Varying a nanobody against citrate lyase acyl carrier protein

The target is the citrate lyase acyl carrier protein from Synergistales.

Target sequence: MIETIAQAGTLESSDCLVTVSPSPTLELECRGATAGLFAERNRAVVESVLRERGLTGAKVQIQDQGALELTLRARIGTALDRARGGAR

Starting nanobody, numbered sequentially rather than by an antibody scheme: QVQLQESGGGLVQPGGSLRLSCAASGFTFSDAEMSWVRQAPGEGREWVSSINPSGSTAYYADSVKGRFTIARDNVKNTLYLLMDSLKSDDTAVYYCAKIGNLYGGEVAEIYWGQGTQVTVSS

In silico complex, binder last:
Amino acid sequence: MIETIAQAGTLESSDCLVTVSPSPTLELECRGATAGLFAERNRAVVESVLRERGLTGAKVQIQDQGALELTLRARIGTALDRARGGAR
Amino acid sequence: QVQLQESGGGLVQPGGSLRLSCAASGFTFSDAEMSWVRQAPGEGREWVSSINPSGSTAYYADSVKGRFTIARDNVKNTLYLLMDSLKSDDTAVYYCAKIGNLYGGEVAEIYWGQGTQVTVSS
């Protein structure tokens, strides 16, 4: 489980704000103008980034302002890394 | 406007106990997942415990399992942390934290109290 609460990204155009907090399972909340259109893709990206880090759970909240998949992936990774590094 | 005020910290000996409180206002407390997070001097913030809105489900960092109990009183809008078997490693400023609920129409910002100091020393 991640060790703290952390954020990455912004609410500016073409970005997203990602907030991560500890949870024993994956809890995903997505919001933004295109959240419904990309919900399945967003979940797949979150699951992929968690798997890459050996994490089985976190609460992940995404406020999307039109982020490309690469941007979303980067923000999720950075937020999770901050949430693991905050205890070190 | 979210307001969180921690209290109940102090100086205790190893093996001692404390109860921390967090008075909450400016939001619907009974709808919010609440957390305790601590920060030792010169270190990052470490998550301690979280509790769901109704108080029926709580979970803990491995470092505090079996020693700390999180609880909430939704009538008094107060979050608690009951700390037993305190160790020197528990010395930190303890913060009450609320994260916005996106599906409840809030922004997923992190709201912190001012913190209350817990010092475990002989």

Every structure and binding effect described here is a computer prediction, not a measurement.

Problem: What does Y59W, a larger aromatic ring in the nanobody's CDR2, do to the starting design?

Solution: It ranks worse. The tyrosine lies against the target loop P22, S23 and P24 and hydrogen bonds to the P22 backbone. The tryptophan variant cannot be placed reliably, so its contacts offer no explanation. The starting design remains the baseline.

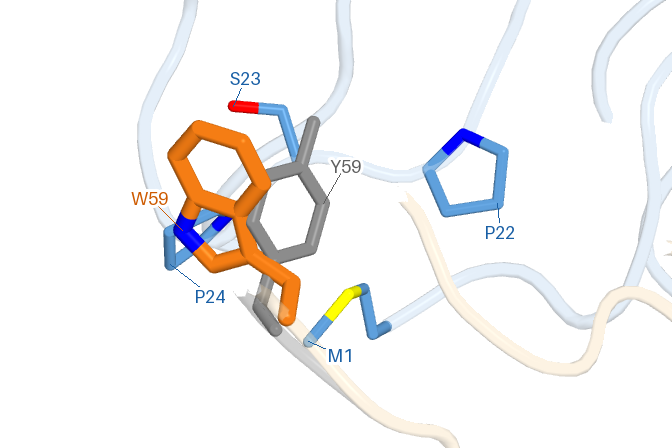
Y59W overlaid on the baseline pose near target M1, P22, S23 and P24, with the old side chain gray, the new one orange and target residues blue. In every panel, a dashed line is a polar contact in that particular model; only those that persist from model to model count as bonds in the text.

Problem: How does L102T, a smaller and more polar residue in CDR3, compare?

Solution: Predicted affinity falls. The leucine rests against target E29, R31, Q61 and Q63, while its backbone hydrogen bonds to E29 and R31. Threonine yields no dependable pose. It may be too short to cover the carbon-rich stems of these long polar side chains. Leucine stays.

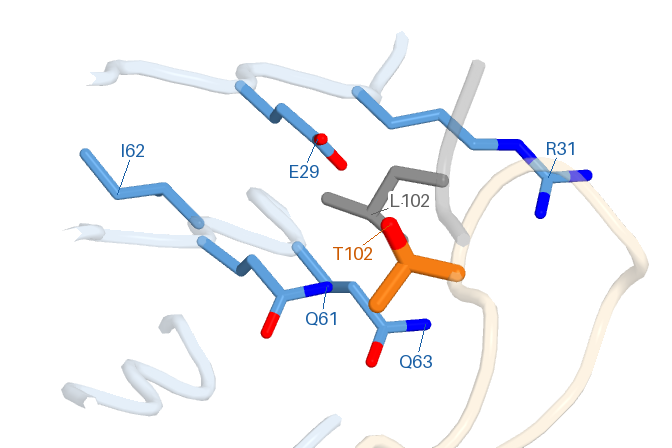
L102T beside target E29, R31, Q61, I62 and Q63.

Problem: What happens when Y103L swaps a CDR3 ring for a branched hydrocarbon?

Solution: The ranking is about the same. Tyrosine touches target E29 and hydrogen bonds to the C30 backbone, whereas leucine makes no consistent contact. The nanobody also sits differently on the target, so the tie need not mean that the two residues do the same job. The baseline is unchanged.

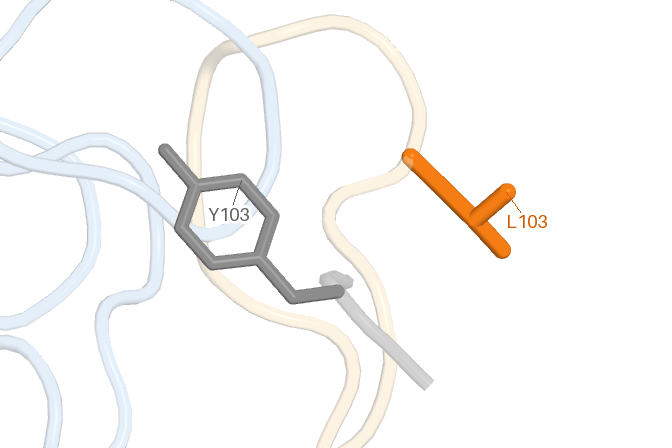
Y103L, with the old binder overlaid on the new pose and no target residue drawn.

Problem: What comes of G100P, which replaces a flexible CDR3 glycine with proline?

Solution: It is predicted to boost binding greatly. Glycine offers only a backbone hydrogen bond to target Q61. Proline keeps that bond and sets its ring against T19 and Q61, both in target strands.

Elsewhere, binder V37 gains contact with target I5, binder I99 reaches target K59, and the binder G105 backbone bonds to target R31. Binder L102 lets go of target Q63, and binder A108 of target Q61. Proline restricts backbone rotation, so it plausibly holds the loop in a suitable shape while adding contact of its own. G100P joins the baseline.

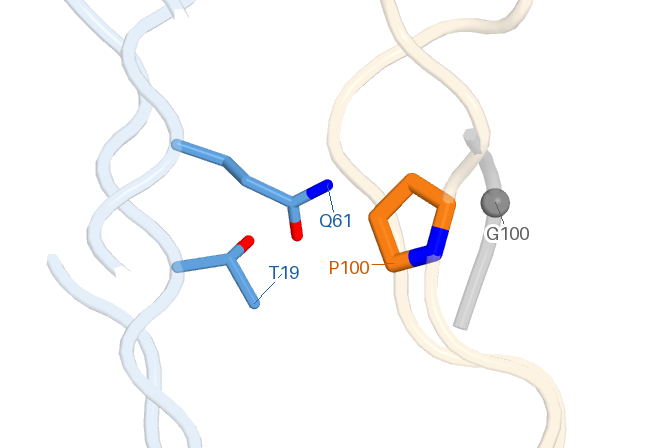
G100P with target T19 and Q61.

Problem: Farther along CDR3, how does the added bulk of A108L fare?

Solution: The variant ranks worse. Alanine touches target L17, and its backbone hydrogen bonds to Q7, T19 and Q63. Leucine spreads over L17, T19, Q61 and Q63 but retains only the bond to Q7, and binder V37 loses target I5. A small side chain probably lets the backbone approach closely enough to bond. Alanine is kept.

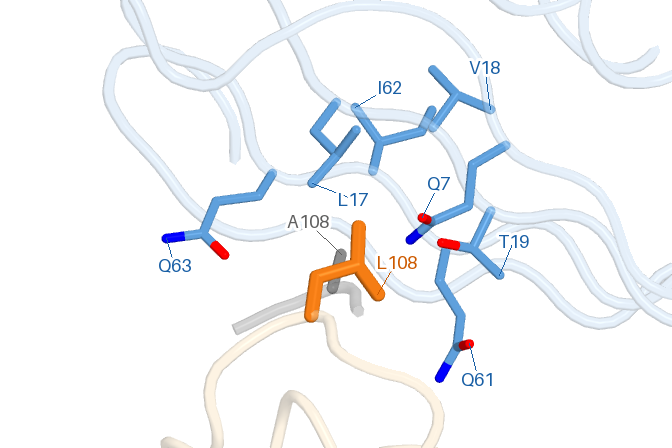
A108L among target Q7, L17, T19, Q61 and Q63.

Problem: What does a positive charge in CDR3 do, introduced as Y103K?

Solution: Predicted affinity falls sharply. The tyrosine contacts target E29 and the C30 backbone, but the lysine variant finds no convincing placement. Lysine might seem a natural partner for acidic E29, yet target R31 is also nearby and could repel it. The edit is dropped.

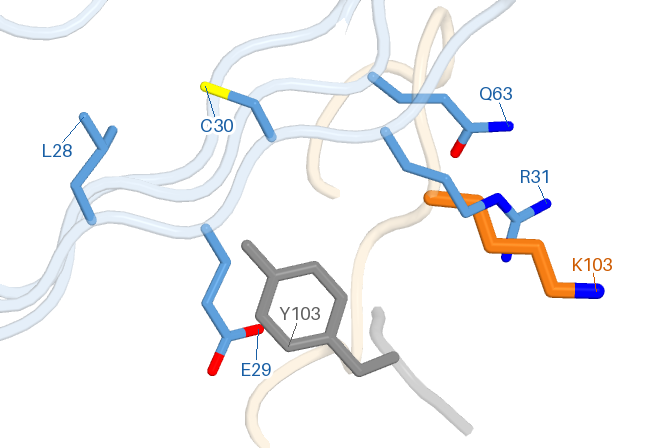
Y103K overlaid on the baseline pose near target L28, E29, C30, R31 and Q63.

Problem: And how does arginine behave at the same site, in Y103R?

Solution: It ranks far worse than the baseline. In place of tyrosine's contacts with target E29 and C30, arginine only grazes S14. Binder L102 also loses its backbone bond to target R31. Since leucine was tolerated on the starting design, positive charge looks a likelier cause than loss of the ring. Tyrosine stays.

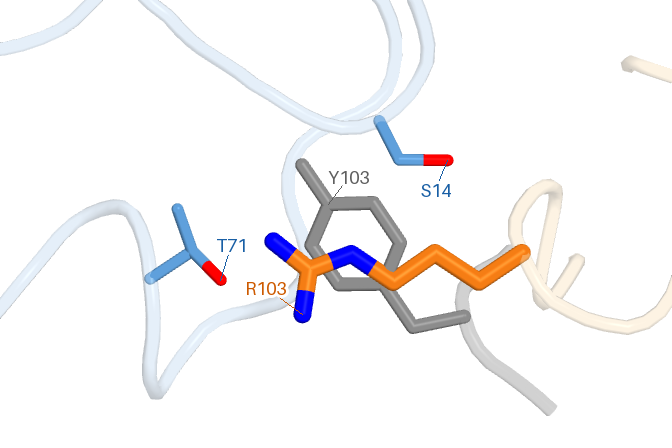
Y103R near target S14 and T71, with the old binder overlaid on the new pose.

Problem: What follows when L102F turns the neighboring CDR3 leucine into an aromatic residue?

Solution: The edit is predicted to diminish binding. Phenylalanine keeps leucine's contacts with target E29, R31 and Q61 and adds C30 and I62, but the backbone bond to R31 disappears. Binder Y103 loses its hold on target E29 and C30, and binder A108 its bond to target T19. The ring seems to make room at its neighbors' expense, and the baseline keeps leucine.

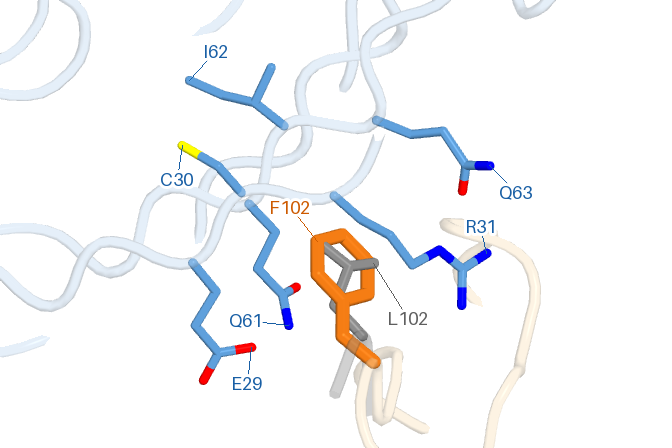
L102F among target E29, C30, R31, Q61, I62 and Q63.

Problem: How does Y103W, which enlarges the CDR3 ring, compare?

Solution: Predicted affinity is essentially unchanged. Tryptophan still leans on target E29 but lacks tyrosine's hydrogen bond to the C30 backbone. That bond may matter little, or the broader ring may make up for it. The baseline stands.

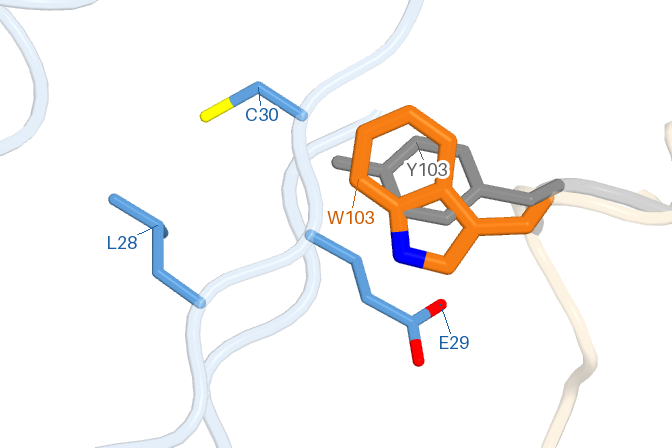
Y103W beside target L28, E29 and C30.

Problem: What is the effect of E33N, which removes a negative charge from CDR1?

Solution: The design ranks far worse. The glutamate forms a salt bridge with target K59, though it also sits near the like charge of target E27. With asparagine, no trustworthy pose emerges. This suggests that the salt bridge is worth more than any relief from repulsion. Glutamate is retained.

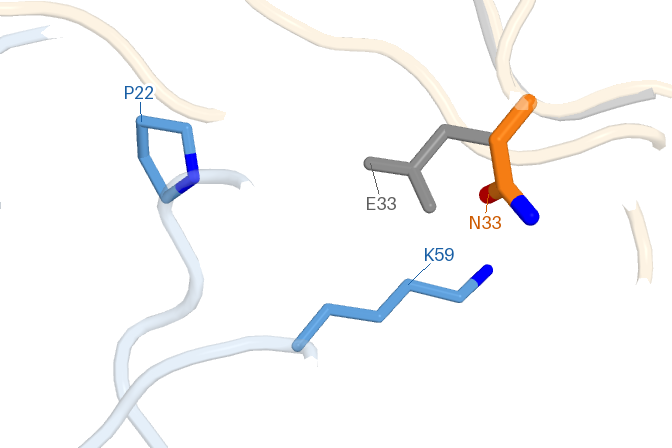
E33N overlaid on the baseline pose near target P22 and K59.

Problem: What does P100G/Y103F do, restoring the CDR3 glycine and removing the tyrosine hydroxyl?

Solution: Predicted affinity falls steeply. Glycine keeps the backbone bond to target Q61 but gives up proline's packing against T19 and Q61. Phenylalanine still touches target E29, without the bond to C30. Binder V37, I99 and E106 lose their contacts with target I5, K59 and R31, respectively, while binder L102 regains target Q63 and binder A108 regains target Q61.

Much of this reverses G100P, which makes losing proline the likely main cause, although Y103F is not tested alone. Neither edit is kept.

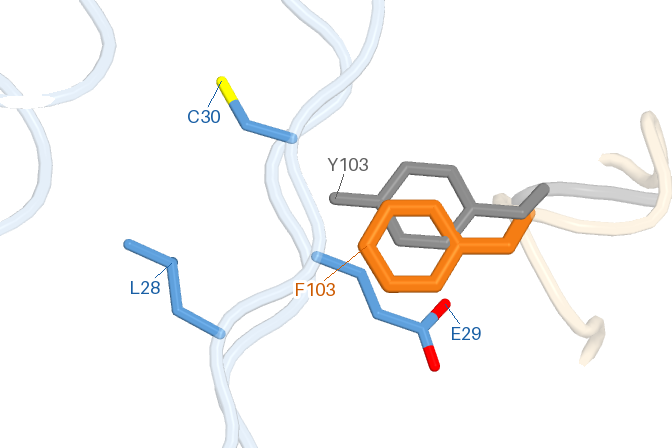
Y103F with target L28, E29 and C30.

Problem: How does S35F, a large ring in place of a small CDR1 serine, turn out?

Solution: It ranks worse. Serine hardly reaches target I5, whereas phenylalanine presses on I5 and S21. Binder L102 and I110 also pick up target Q63 and A6, respectively. In exchange, binder V37 loses target I5, binder R45 loses its backbone bond to target T4, and binder P100 stops packing against target Q61. The ring may wedge existing contacts apart, so serine remains.

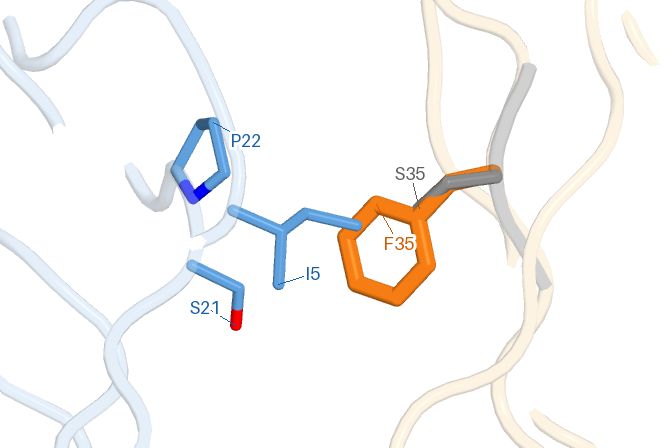
S35F beside target I5, S21 and P22.

Problem: What happens with P100Y/Y103S, which adds a tyrosine at one CDR3 site and removes it from another?

Solution: The pair is predicted to diminish binding severely. In the baseline, these positions contact target T19, Q61, E29 and C30, but the variant has no reliable pose to compare. Losing proline's rigidity is a plausible cause, though crowding by the new tyrosine or the small size of serine could contribute. Both edits are set aside.

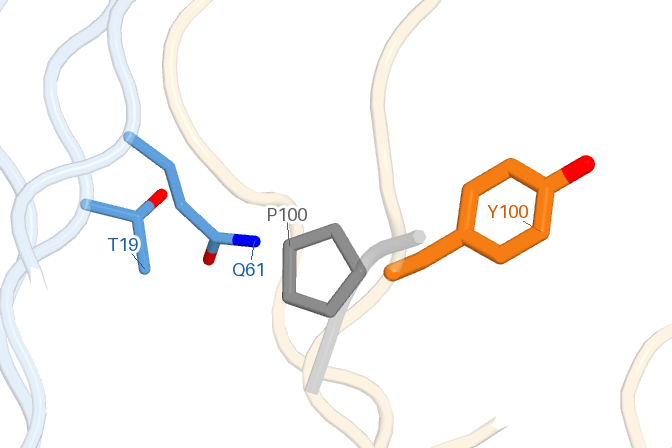
P100Y overlaid on the baseline pose near target T19 and Q61.

Problem: How does CDR3 respond to the histidine and glutamate of G105H/V107E?

Solution: Predicted affinity falls. Histidine preserves glycine's backbone bond to target R31. Valine nestles against target L11 and Q63, while glutamate only brushes R31 and Q63, and binder Y103 loses its bond to target C30. Giving up the hydrophobic contact with L11 may be the cost, but the two edits cannot be separated. The baseline holds.

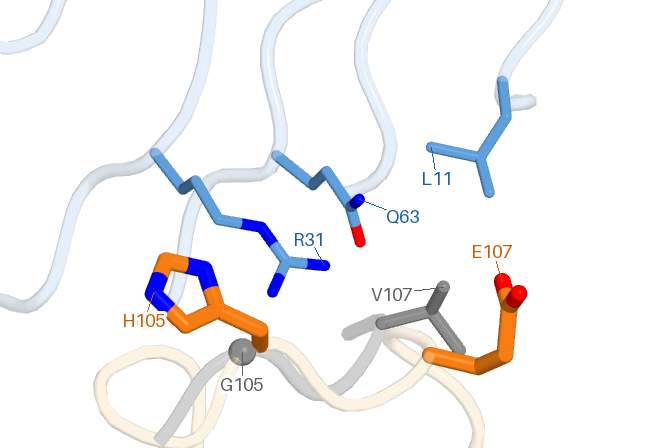
G105H/V107E with target L11, R31 and Q63.

Problem: What does Y59W/E109F do, placing tryptophan in CDR2 and phenylalanine in CDR3?

Solution: Predicted affinity rises. In the current baseline, binder Y59 touches only target P24. Tryptophan covers M1, S23 and P24 and hydrogen bonds to the P22 backbone. Binder E109 merely skims target Q7 and L17, whereas phenylalanine settles against L11 and L17, natural partners for a nonpolar ring.

The backbone bond of binder L102 shifts from target R31 to E29, binder V37 loses target I5, and binder Y103 loses its bond to target C30. Y59W alone ranked worse on the starting design, so the gain may come from E109F, from the pairing, or from tryptophan fitting differently once G100P is present. Both edits enter the baseline.

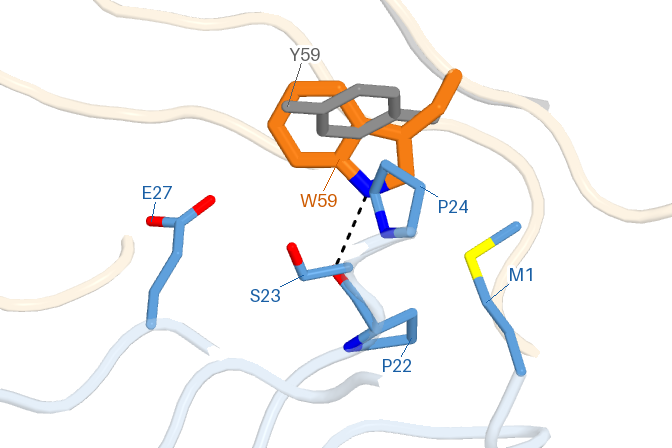
Y59W beside target M1, P22, S23, P24 and E27.

Problem: What results from P100L, which exchanges the CDR3 proline for another nonpolar residue?

Solution: The variant ranks far worse. Proline both rests on target Q61 and bonds to it through the backbone, while leucine leaves the complex without a credible pose. Glycine also does much worse here, which suggests that proline's compact shape and constrained backbone matter more than hydrophobicity alone. Proline stays.

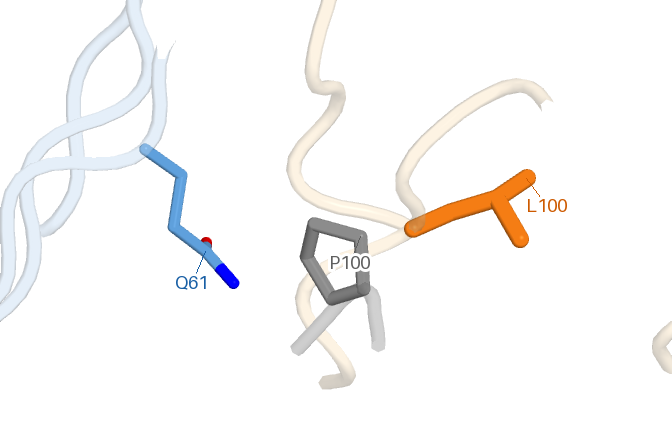
P100L overlaid on the baseline pose near target Q61.

Problem: How does E33Y/I110H fare, with new rings in CDR1 and CDR3?

Solution: It is predicted to diminish binding greatly. The edits replace the glutamate that pairs with target K59 and the isoleucine that covers target I5, Q7 and T19, and the variant's placement is uncertain. Losing the salt bridge could be enough, judging by E33N, so the share due to the more polar histidine is unknown. Neither is carried forward.

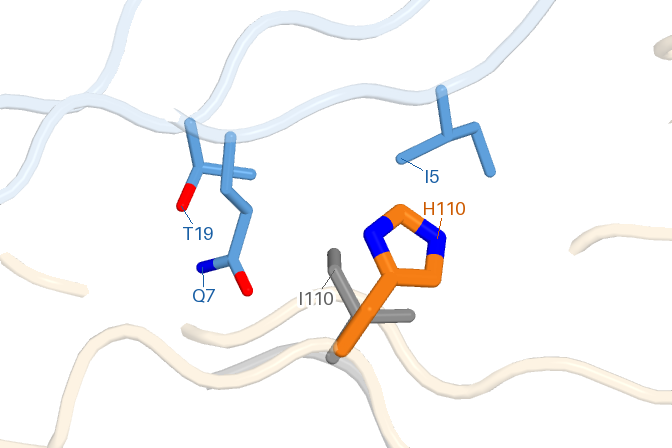
I110H overlaid on the baseline pose near target I5, Q7 and T19.

Problem: What comes of I99S/L102Y, which shrinks one CDR3 side chain and enlarges another?

Solution: Predicted affinity falls a long way. Binder I99 makes only glancing contact with target I5, S21, K59 and Q61. Binder L102 lies against target E29, Q61 and I62, with a backbone bond to E29. The variant gives no dependable pose. Tyrosine may crowd the site as phenylalanine seemed to, and serine may support the loop less well, but neither effect is isolated. The baseline is retained.

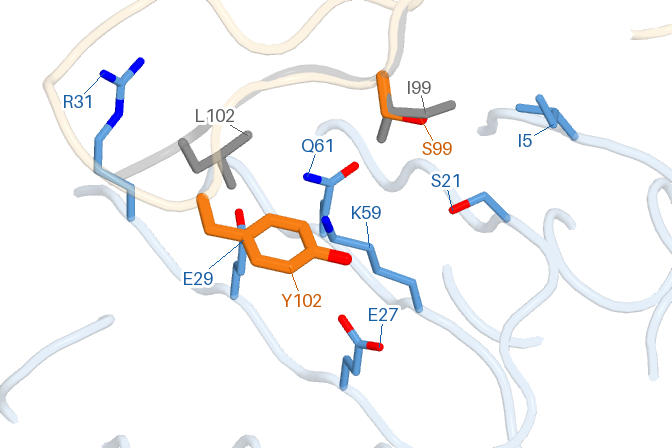
I99S/L102Y overlaid on the baseline pose near target I5, S21, E27, E29, R31, K59 and Q61.

The best design overall is Y59W/G100P/E109F. It ranks far better than the start, and its interface is predicted with moderate confidence.

Final sequence: QVQLQESGGGLVQPGGSLRLSCAASGFTFSDAEMSWVRQAPGEGREWVSSINPSGSTAWYADSVKGRFTIARDNVKNTLYLLMDSLKSDDTAVYYCAKIPNLYGGEVAFIYWGQGTQVTVSS

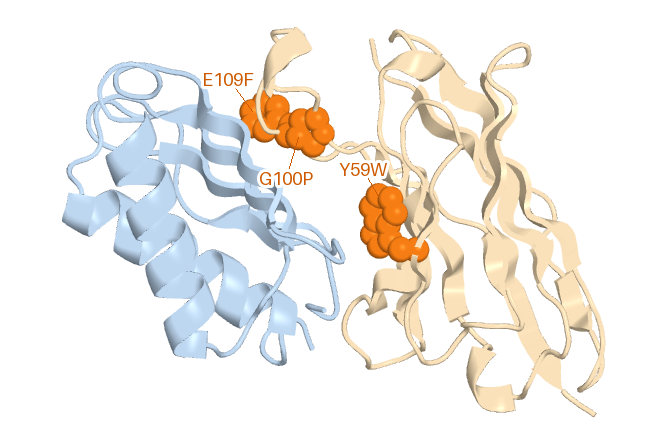
The final complex, with the target pale blue, the binder pale orange and the side chains of Y59W/G100P/E109F as orange spheres.

Against this target, the predictions favor a CDR3 that lies close along the strands, with its backbone hydrogen bonding to target Q7, T19, E29, R31, Q61 and Q63. Proline at binder position 100 has the clearest support. Position 102 does better with leucine than with threonine or phenylalanine, and position 108 with small alanine than with leucine. Position 103 accepts tyrosine, tryptophan or, in a different pose, leucine.

Around that core, the predictions favor glutamate at binder position 33 to pair with target K59. Binder F109 on target L11 and L17 and binder W59 on the target loop from P22 to P24 are supported only as a pair. Binder I110 and the framework residues R45, W47 and W112 engage the target's N-terminal stretch, though none is tested alone.

The changes to avoid, by these predictions, are replacing the binder's P100, removing the charge at 33, putting a positive charge at 103, and adding bulk at 35, 102 or 108. At those three sites, larger side chains touch more of the target but cost backbone hydrogen bonds, and the designs rank worse.